The target was the ribosomal silencing factor RsfS from Armatimonadota.

Target sequence: MKKTGVITAEEKLRVIASAADSVKAEEMVALDLRDLTIIADYFFICTGKSSIQIRAIADKVEEKMEERGLRKLRVEGYQEATWILLDYGDVVAHIMAAEQRAFYDIESFWSAAPRISIERLLEGQHESQRRTRHQDTVE

Starting minibinder sequence: MEELMRKRKILLDDFDQMLKKAKDEYIKSLGGNGELYRRYQKLMRVIKIFMEKLVEKYNEIINQ

Predicted starting complex, target first:
Amino acid sequence: MKKTGVITAEEKLRVIASAADSVKAEEMVALDLRDLTIIADYFFICTGKSSIQIRAIADKVEEKMEERGLRKLRVEGYQEATWILLDYGDVVAHIMAAEQRAFYDIESFWSAAPRISIERLLEGQHESQRRTRHQDTVE
Amino acid sequence: MEELMRKRKILLDDFDQMLKKAKDEYIKSLGGNGELYRRYQKLMRVIKIFMEKLVEKYNEIINQ
Repeated sequence: MKKTGVITAEEKLRVIASAADSVKAEEMVALDLRDLTIIADYFFICTGKSSIQIRAIADKVEEKMEERGLRKLRVEGYQEATWILLDYGDVVAHIMAAEQRAFYDIESFWSAAPRISIERLLEGQHESQRRTRHQDTVE
Repeated sequence: MEELMRKRKILLDDFDQMLKKAKDEYIKSLGGNGELYRRYQKLMRVIKIFMEKLVEKYNEIINQ
């Protein structure tokens, strides 16, 4: 009942995950930080294969969040595009090249965080979303 | 108030661990590896963002 009339942190997480998925982000992970820190409720972490794709993921996330009237509070690393951080307040998105993600290993820093199922986050976007690996046309 | 102090302690512990990791990785780079120095600088910029978020959350809480 807290954010009455506004987008909840979970809704932000769904929008971010769906946007990243739509531009083929890989290795998507969502971490529940609510019992670990006050700086955010959730981290979303994913991998892009190139600086071009990493920027494209970030651009798509911004596009979809702006459609919901939500603006990022800050961004880090967009120009270099090896680790882009998008801060949406209660959700922070991390879009990383694989080498940088392995080096910093921020997931192990938050290893106590429960993981939220990406599959369930994307399920809220309806079956009309293209799950290109799956051919389920009914369900 | 008790919940606020607990959340502050959790955040301070998180920052301490991030700073320790950044220091350890910088020490590993003492062989003159400029790439590791650049990675340390990046981590410090991210930590700065987390510090900014801490201040913002603290201000939100005390203004309630």

Every structure and effect described here came from computational prediction, with nothing measured in a laboratory.

## Candidate 1: I49Q

With I49Q, the binder was predicted to hold the target far less firmly than the starting design, which remained the template. I49, on binder helix 2, had packed against target R74, E76 and L85. The variant could not be placed reliably, so its contacts were unknown. A polar amide was probably a poor match for the leucine and the aliphatic stems of its charged neighbours.

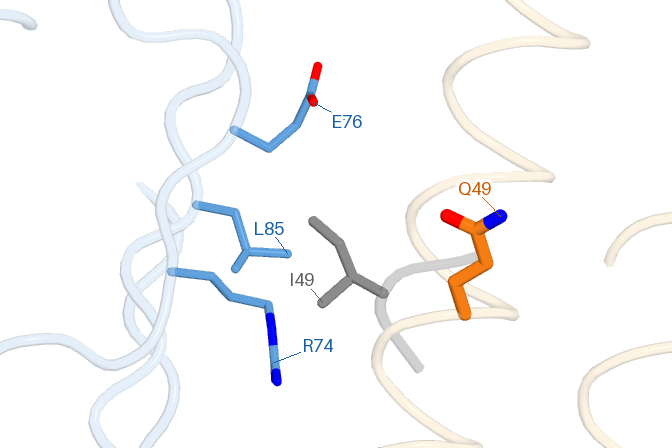
I49Q beside target R74, E76 and L85, with the old side chain in gray, the new one in orange and target residues in blue. Only one of the repeated predictions is pictured each time, with dashes for its possible hydrogen bonds; only those that persist from model to model count as bonds in the text.

## Candidate 2: R39H and L54R

When R39H and L54R were tried together, modelled binding dropped sharply. On helix 2 of the template, R39 formed a salt bridge with target E99, packed against F103 and Y104, and made a backbone hydrogen bond to Y104, while binder L54 rested on target I38. No dependable pose emerged. A shorter side chain at 39 or a charge in a hydrophobic contact at 54 could each have been responsible.

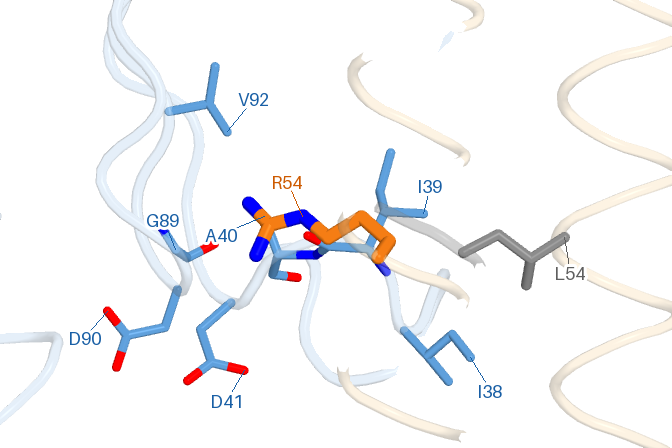
L54R with nearby target residues, including I38, I39, D41 and D90.

## Candidate 3: I10S

I10S was judged neutral for predicted binding and was not retained. I10, on helix 1, had only grazed target L36, and serine made no lasting contact. Binder K7 and L11 lost their packing on target I38 and I39, while binder F15 and L43 gained packing on target W110 and W83, respectively. These shifts may have offset one another.

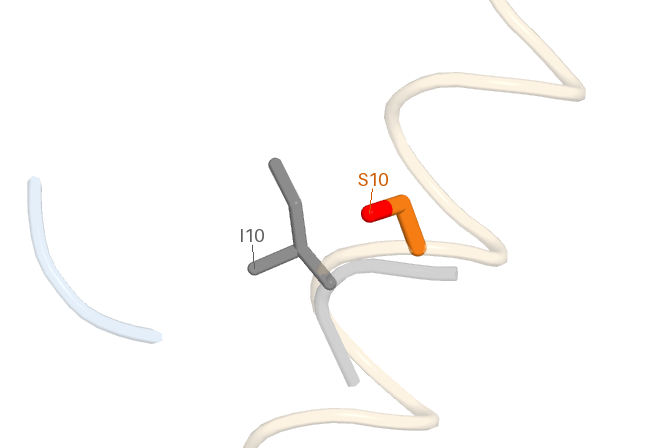
I10S, with no target residue near enough to be drawn.

## Candidate 4: R45N and K53H

Together, R45N and K53H greatly weakened the predicted interaction. On helix 2, R45 had packed and formed a salt bridge with target E76. Binder K53 had paired with target D87, hydrogen-bonded to the backbone of I39 and G89, and packed against I39, D87 and V92. The variant's placement was uncertain. Both edits replaced long, positive side chains with shorter, largely neutral ones, and their effects could not be separated.

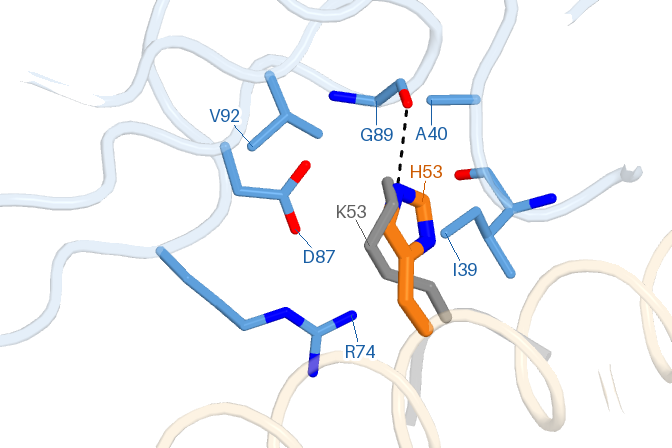
K53H among target I39, R74, D87, G89 and V92.

## Candidate 5: R45M

For the R45M variant, the computed strength of binding shrank substantially. No trustworthy complex was obtained. Methionine offered much of arginine's length but could not form the salt bridge with target E76, suggesting that packing alone was insufficient at this position.

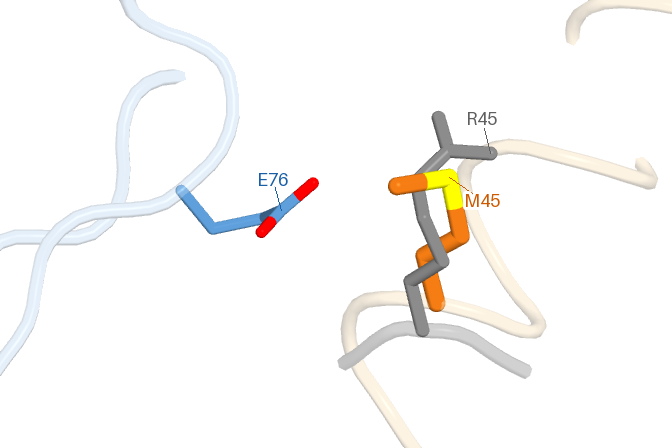
R45M next to target E76.

## Candidate 6: I10M and V46A

With I10M and V46A in place, the target was predicted to be engaged far worse than by the template. V46, on helix 2, had sat against target W83 and L85, whereas binder I10 was peripheral. The variant had no reliable pose. Lost hydrophobic bulk at 46 seemed the likelier cause, since position 10 had tolerated serine, but neither edit was tested alone.

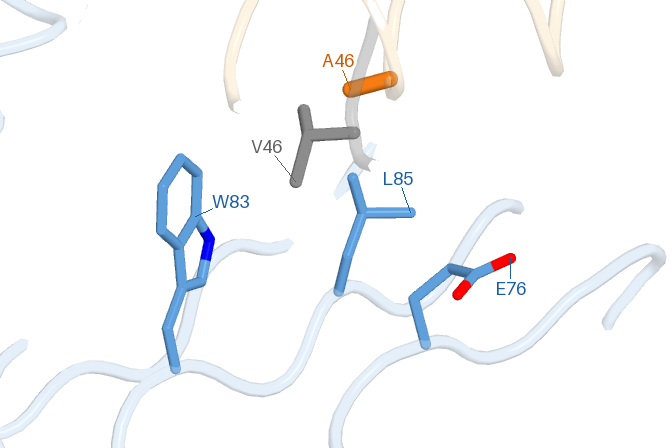
V46A facing target E76, W83 and L85.

## Candidate 7: K7Y and I49Y

With K7Y and I49Y, the binder was expected to hold the target about as firmly, and the template was kept. On helix 1, Y7 lost the lysine's contact with target I38. Binder Y49 still packed on target R74 but exchanged E76 and L85 for packing and a hydrogen bond with D87.

Elsewhere, binder K42 and E56 lost their salt bridges to target E76 and R74, binder M18 reached target I106, and binder K53 no longer lay near the like charge of R74. Tyrosine's ring may have supplied packing surface that glutamine lacked.

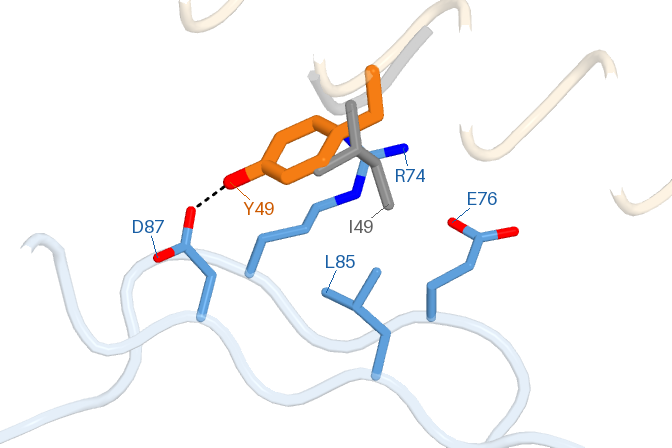
I49Y with target R74, E76, L85 and D87.

## Candidate 8: R39I and K53N

When R39I and K53N were combined, modelled binding fell steeply. The binder could not be positioned with confidence. Asparagine lacked the charge and reach with which K53 had met target D87, and branched isoleucine may have fitted poorly against target F103 and Y104. This pair alone did not show which edit mattered.

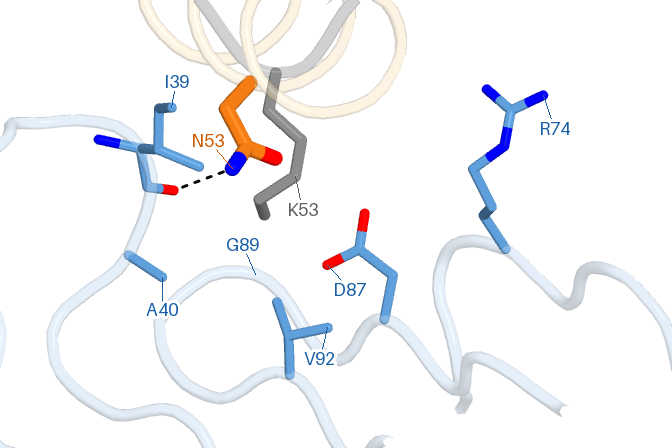
K53N near target I39, R74, D87, G89 and V92.

## Candidate 9: R45H

R45H was predicted to be strongly destabilizing for binding. No credible pose was available to inspect. Histidine, shorter than arginine and mostly uncharged, was unlikely to preserve the salt bridge to target E76. Along with R45M, this pointed to a need for a long, positive side chain.

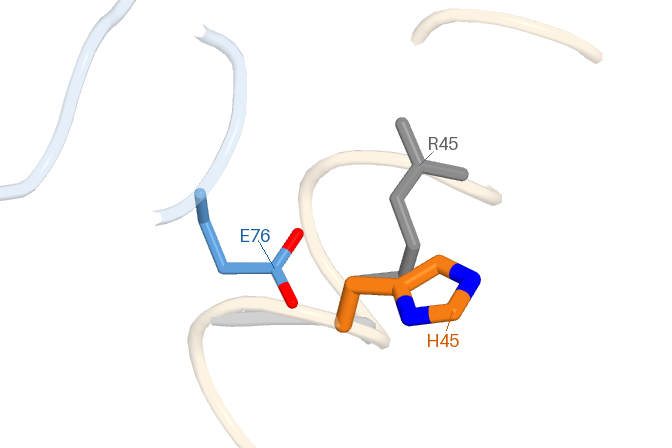
R45H opposite target E76.

## Candidate 10: R39K

R39K left the predicted interaction essentially unchanged and was not carried forward. Lysine kept the packing on target F103 and Y104 and the backbone hydrogen bond to Y104, but lost the salt bridge with E99. A long, flexible chain lying against the aromatic rings therefore appeared more important than the ion pair.

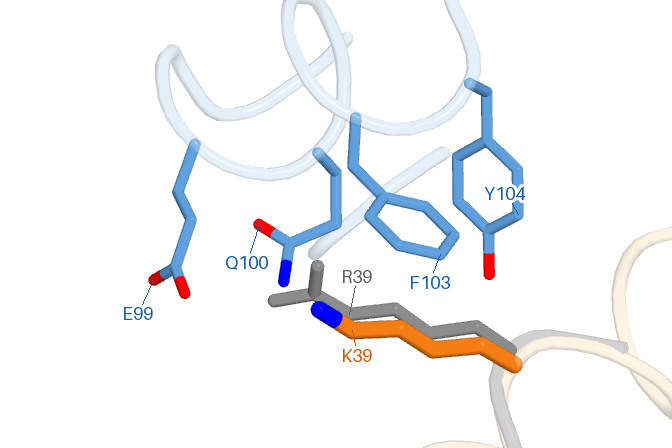
R39K with target E99, Q100, F103 and Y104.

## Candidate 11: L11T and K23E

For the variant carrying L11T and K23E, the computed strength of binding grew, and it became the template. Both edits lay on helix 1. T11 gave up leucine's packing on target I39, binder K7 lost its contact with target I38, and position 23 had no steady target contact before or after. The contacts did not explain the gain, and neither edit could be credited individually.

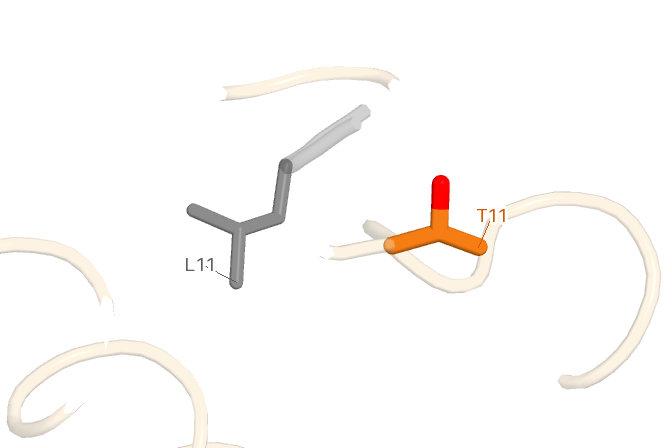
L11T, with no target residue within drawing range.

## Candidate 12: R39I

With R39I in place, predicted engagement of the target was far worse than with the new template. The variant gave no reliable complex. Because lysine had managed without the salt bridge to target E99, shape was the more plausible explanation: a short, β-branched side chain probably could not lie along target F103 and Y104 as arginine had.

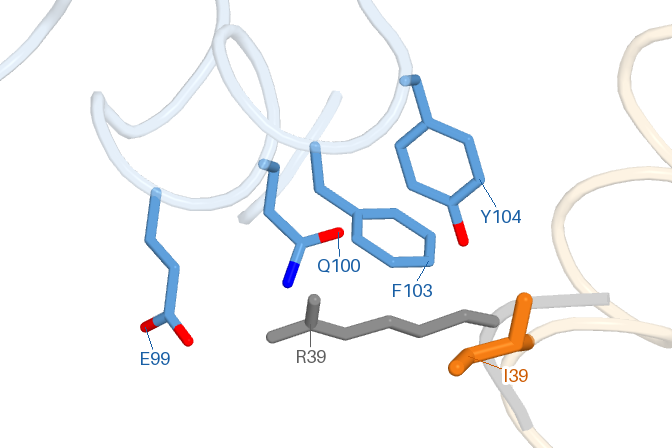
R39I beside target E99, Q100, F103 and Y104.

## Candidate 13: D14V

With D14V, the binder was predicted to hold the target far more firmly, and the edit joined the template. D14, on helix 1, had touched target F109 in the starting design but had no steady contact in candidate 11. Valine packed against both F109 and W110, an aromatic surface presumably better suited to a nonpolar group than to a carboxylate, which is costly to remove from water.

Binder K7 also gained a hydrogen bond to the backbone of target R34 and packing on D35 and L36, while binder R39 lost its backbone hydrogen bond to target Y104.

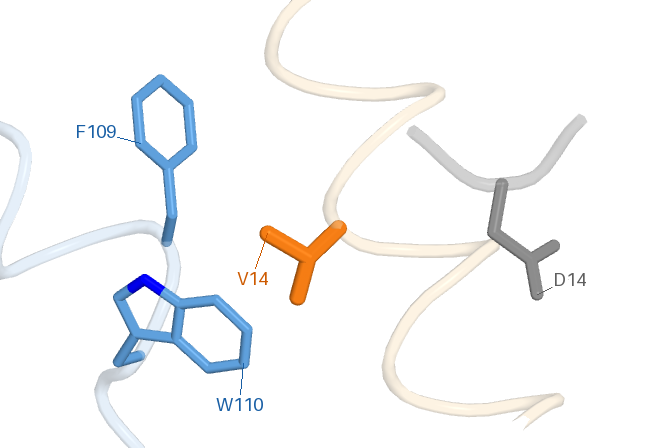
D14V with target F109 and W110.

## Candidate 14: R8V

When R8V was tried, modelled binding held steady, and the template stayed as it was. R8, on helix 1, had made no persistent contact, and valine only brushed target I38. Binder K21 gained packing on target F109, while binder K57 lost it on target I39. Position 8 seemed too peripheral for a small hydrophobic residue to help.

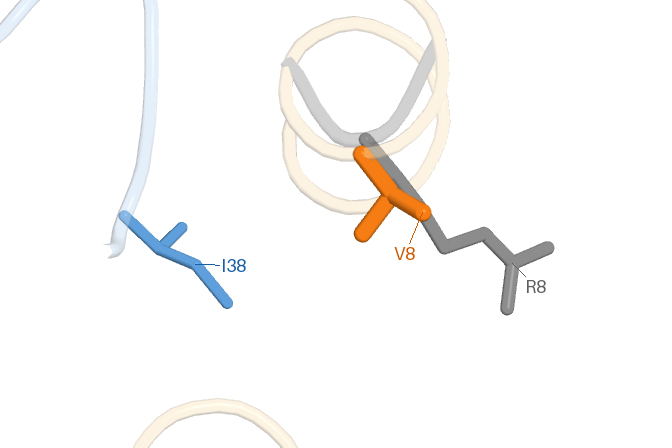
R8V near target I38.

## Candidate 15: E25I

E25I was predicted to be stabilizing for binding and was adopted into the template. Both side chains at this helix 1 position packed on target F103, but isoleucine probably gave the ring a more compatible, nonpolar partner. Binder K21 gained packing on target F109 and a hydrogen bond to the Y104 backbone, and binder R39 recovered its backbone hydrogen bond to Y104. Packing between binder K42 and target Y104 was lost, as was the salt bridge from binder E52 to target R74.

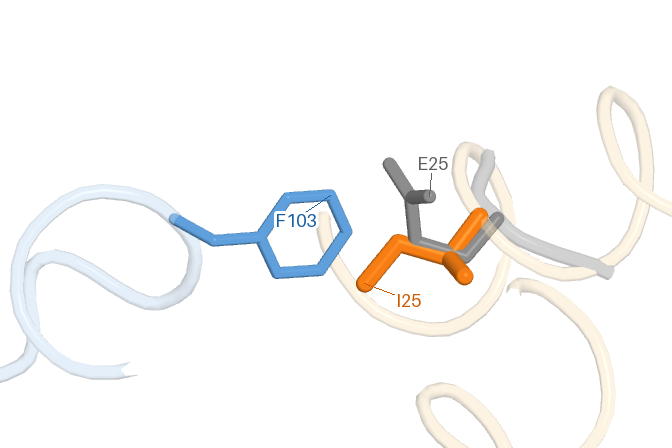
E25I against target F103.

## Candidate 16: K42M

K42M made little difference to the predicted interaction and was not kept. K42, on helix 2, had formed a salt bridge with target E76 and a hydrogen bond to the W83 backbone. Methionine lost these but still packed on both residues and added G77, which may have compensated. Binder E52 regained its salt bridge to target R74, and binder Y58 replaced I61 against target I38.

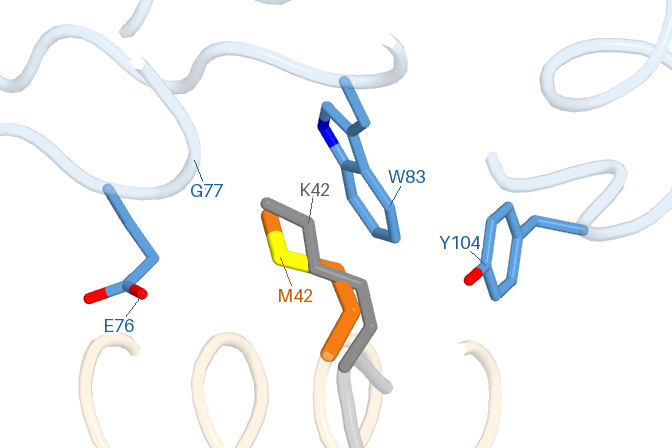
K42M among target E76, G77, W83 and Y104.

## Candidate 17: Q17M

For the Q17M variant, the computed strength of binding persisted, leaving the template unchanged. Glutamine and methionine both packed on target F109 from helix 1, so greater hydrophobicity apparently added little here. A new salt bridge between binder K57 and target D90 brought no evident benefit.

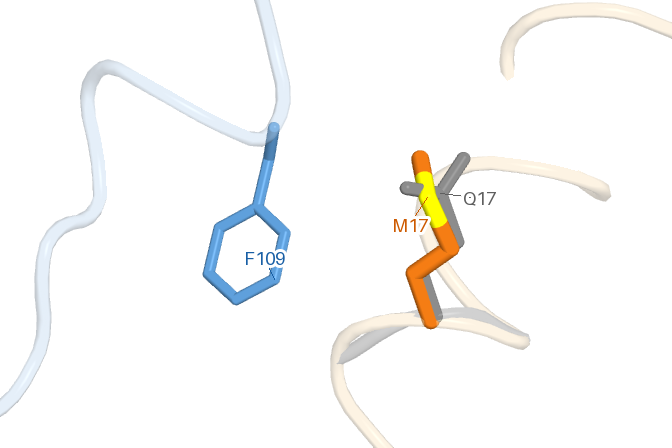
Q17M beside target F109.

## Candidate 18: R39M

With R39M in place, the target was predicted to be engaged about as well as by the template, which was retained. Methionine preserved the packing on target F103 and Y104 and the backbone hydrogen bond to Y104, without the E99 salt bridge. Binder K57 again paired with target D90. Although the templates differed, tolerance of lysine and methionine, but not isoleucine, suggested that position 39 needed length and flexibility more than charge.

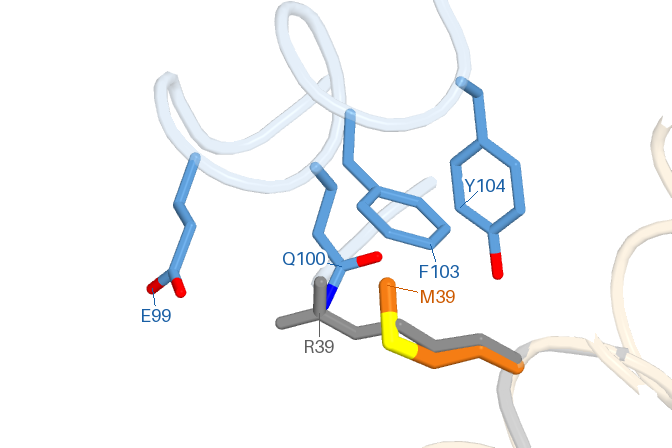
R39M alongside target E99, Q100, F103 and Y104.

## Candidate 19: K21E

With K21E, the binder was expected to hold the target about as firmly, and the edit was not adopted. K21, on helix 1, had hydrogen-bonded to the backbone of target F103 and Y104 and packed on Y104 and F109. Glutamate kept only the F109 packing, implying that the other contacts were dispensable in this template.

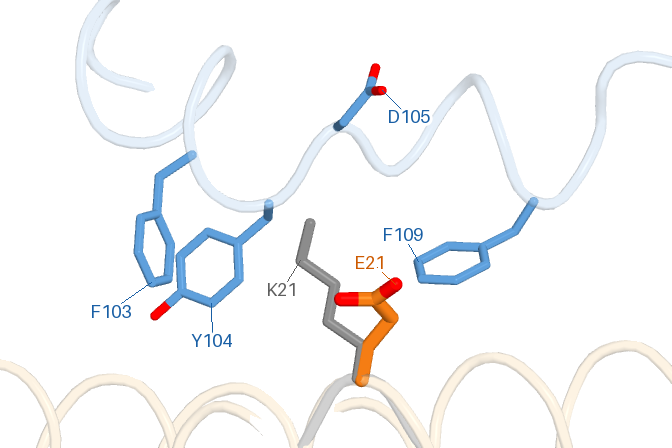
K21E with target F103, Y104, D105 and F109.

## Best design

Candidate 15 was the best design overall. It carried L11T, K23E, D14V and E25I, all on helix 1, and was predicted to bind far better than the starting design. In its confidently modelled interface, binder T11 hydrogen-bonded to target T37, and binder V14 packed on target W110.

Final sequence: MEELMRKRKITLDVFDQMLKKAEDIYIKSLGGNGELYRRYQKLMRVIKIFMEKLVEKYNEIINQ

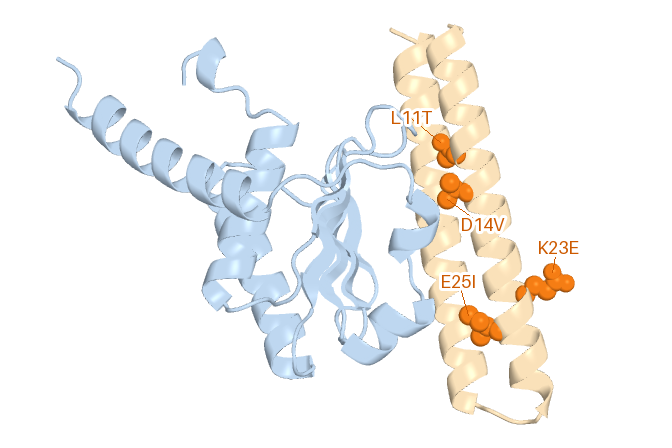
The whole final complex, with the target in pale blue, the binder in pale orange and side chains that differ from the start as orange spheres.

## What the predictions favored

On helix 2, the predictions favored arginine at binder position 45, opposite target E76, and a long, flexible side chain at 39 against target F103 and Y104, where arginine, lysine and methionine all served. Binder position 49 appeared to need substantial packing surface near target R74, supplied by isoleucine or, in a paired edit, tyrosine. Evidence from paired edits alone also supported keeping hydrophobic V46 against target W83 and L85, hydrophobic L54 against target I38, and positively charged K53 beside target D87.

On helix 1, the predictions favored nonpolar over acidic residues at positions 14 and 25, with valine by target F109 and W110 and isoleucine on target F103. Binder T11 and E23 were favored as a pair, for unclear reasons. Binder positions 8, 10, 17, 21 and 42 tolerated the single edits tried, even where a salt bridge or hydrogen bonds were lost.

The changes to avoid, according to the predictions, were removing the positive charge at binder position 45, placing isoleucine at 39 and placing glutamine at 49. Less certainly, the predictions also argued against histidine at 39, a smaller side chain at 46, a shorter neutral one at 53 and arginine at 54.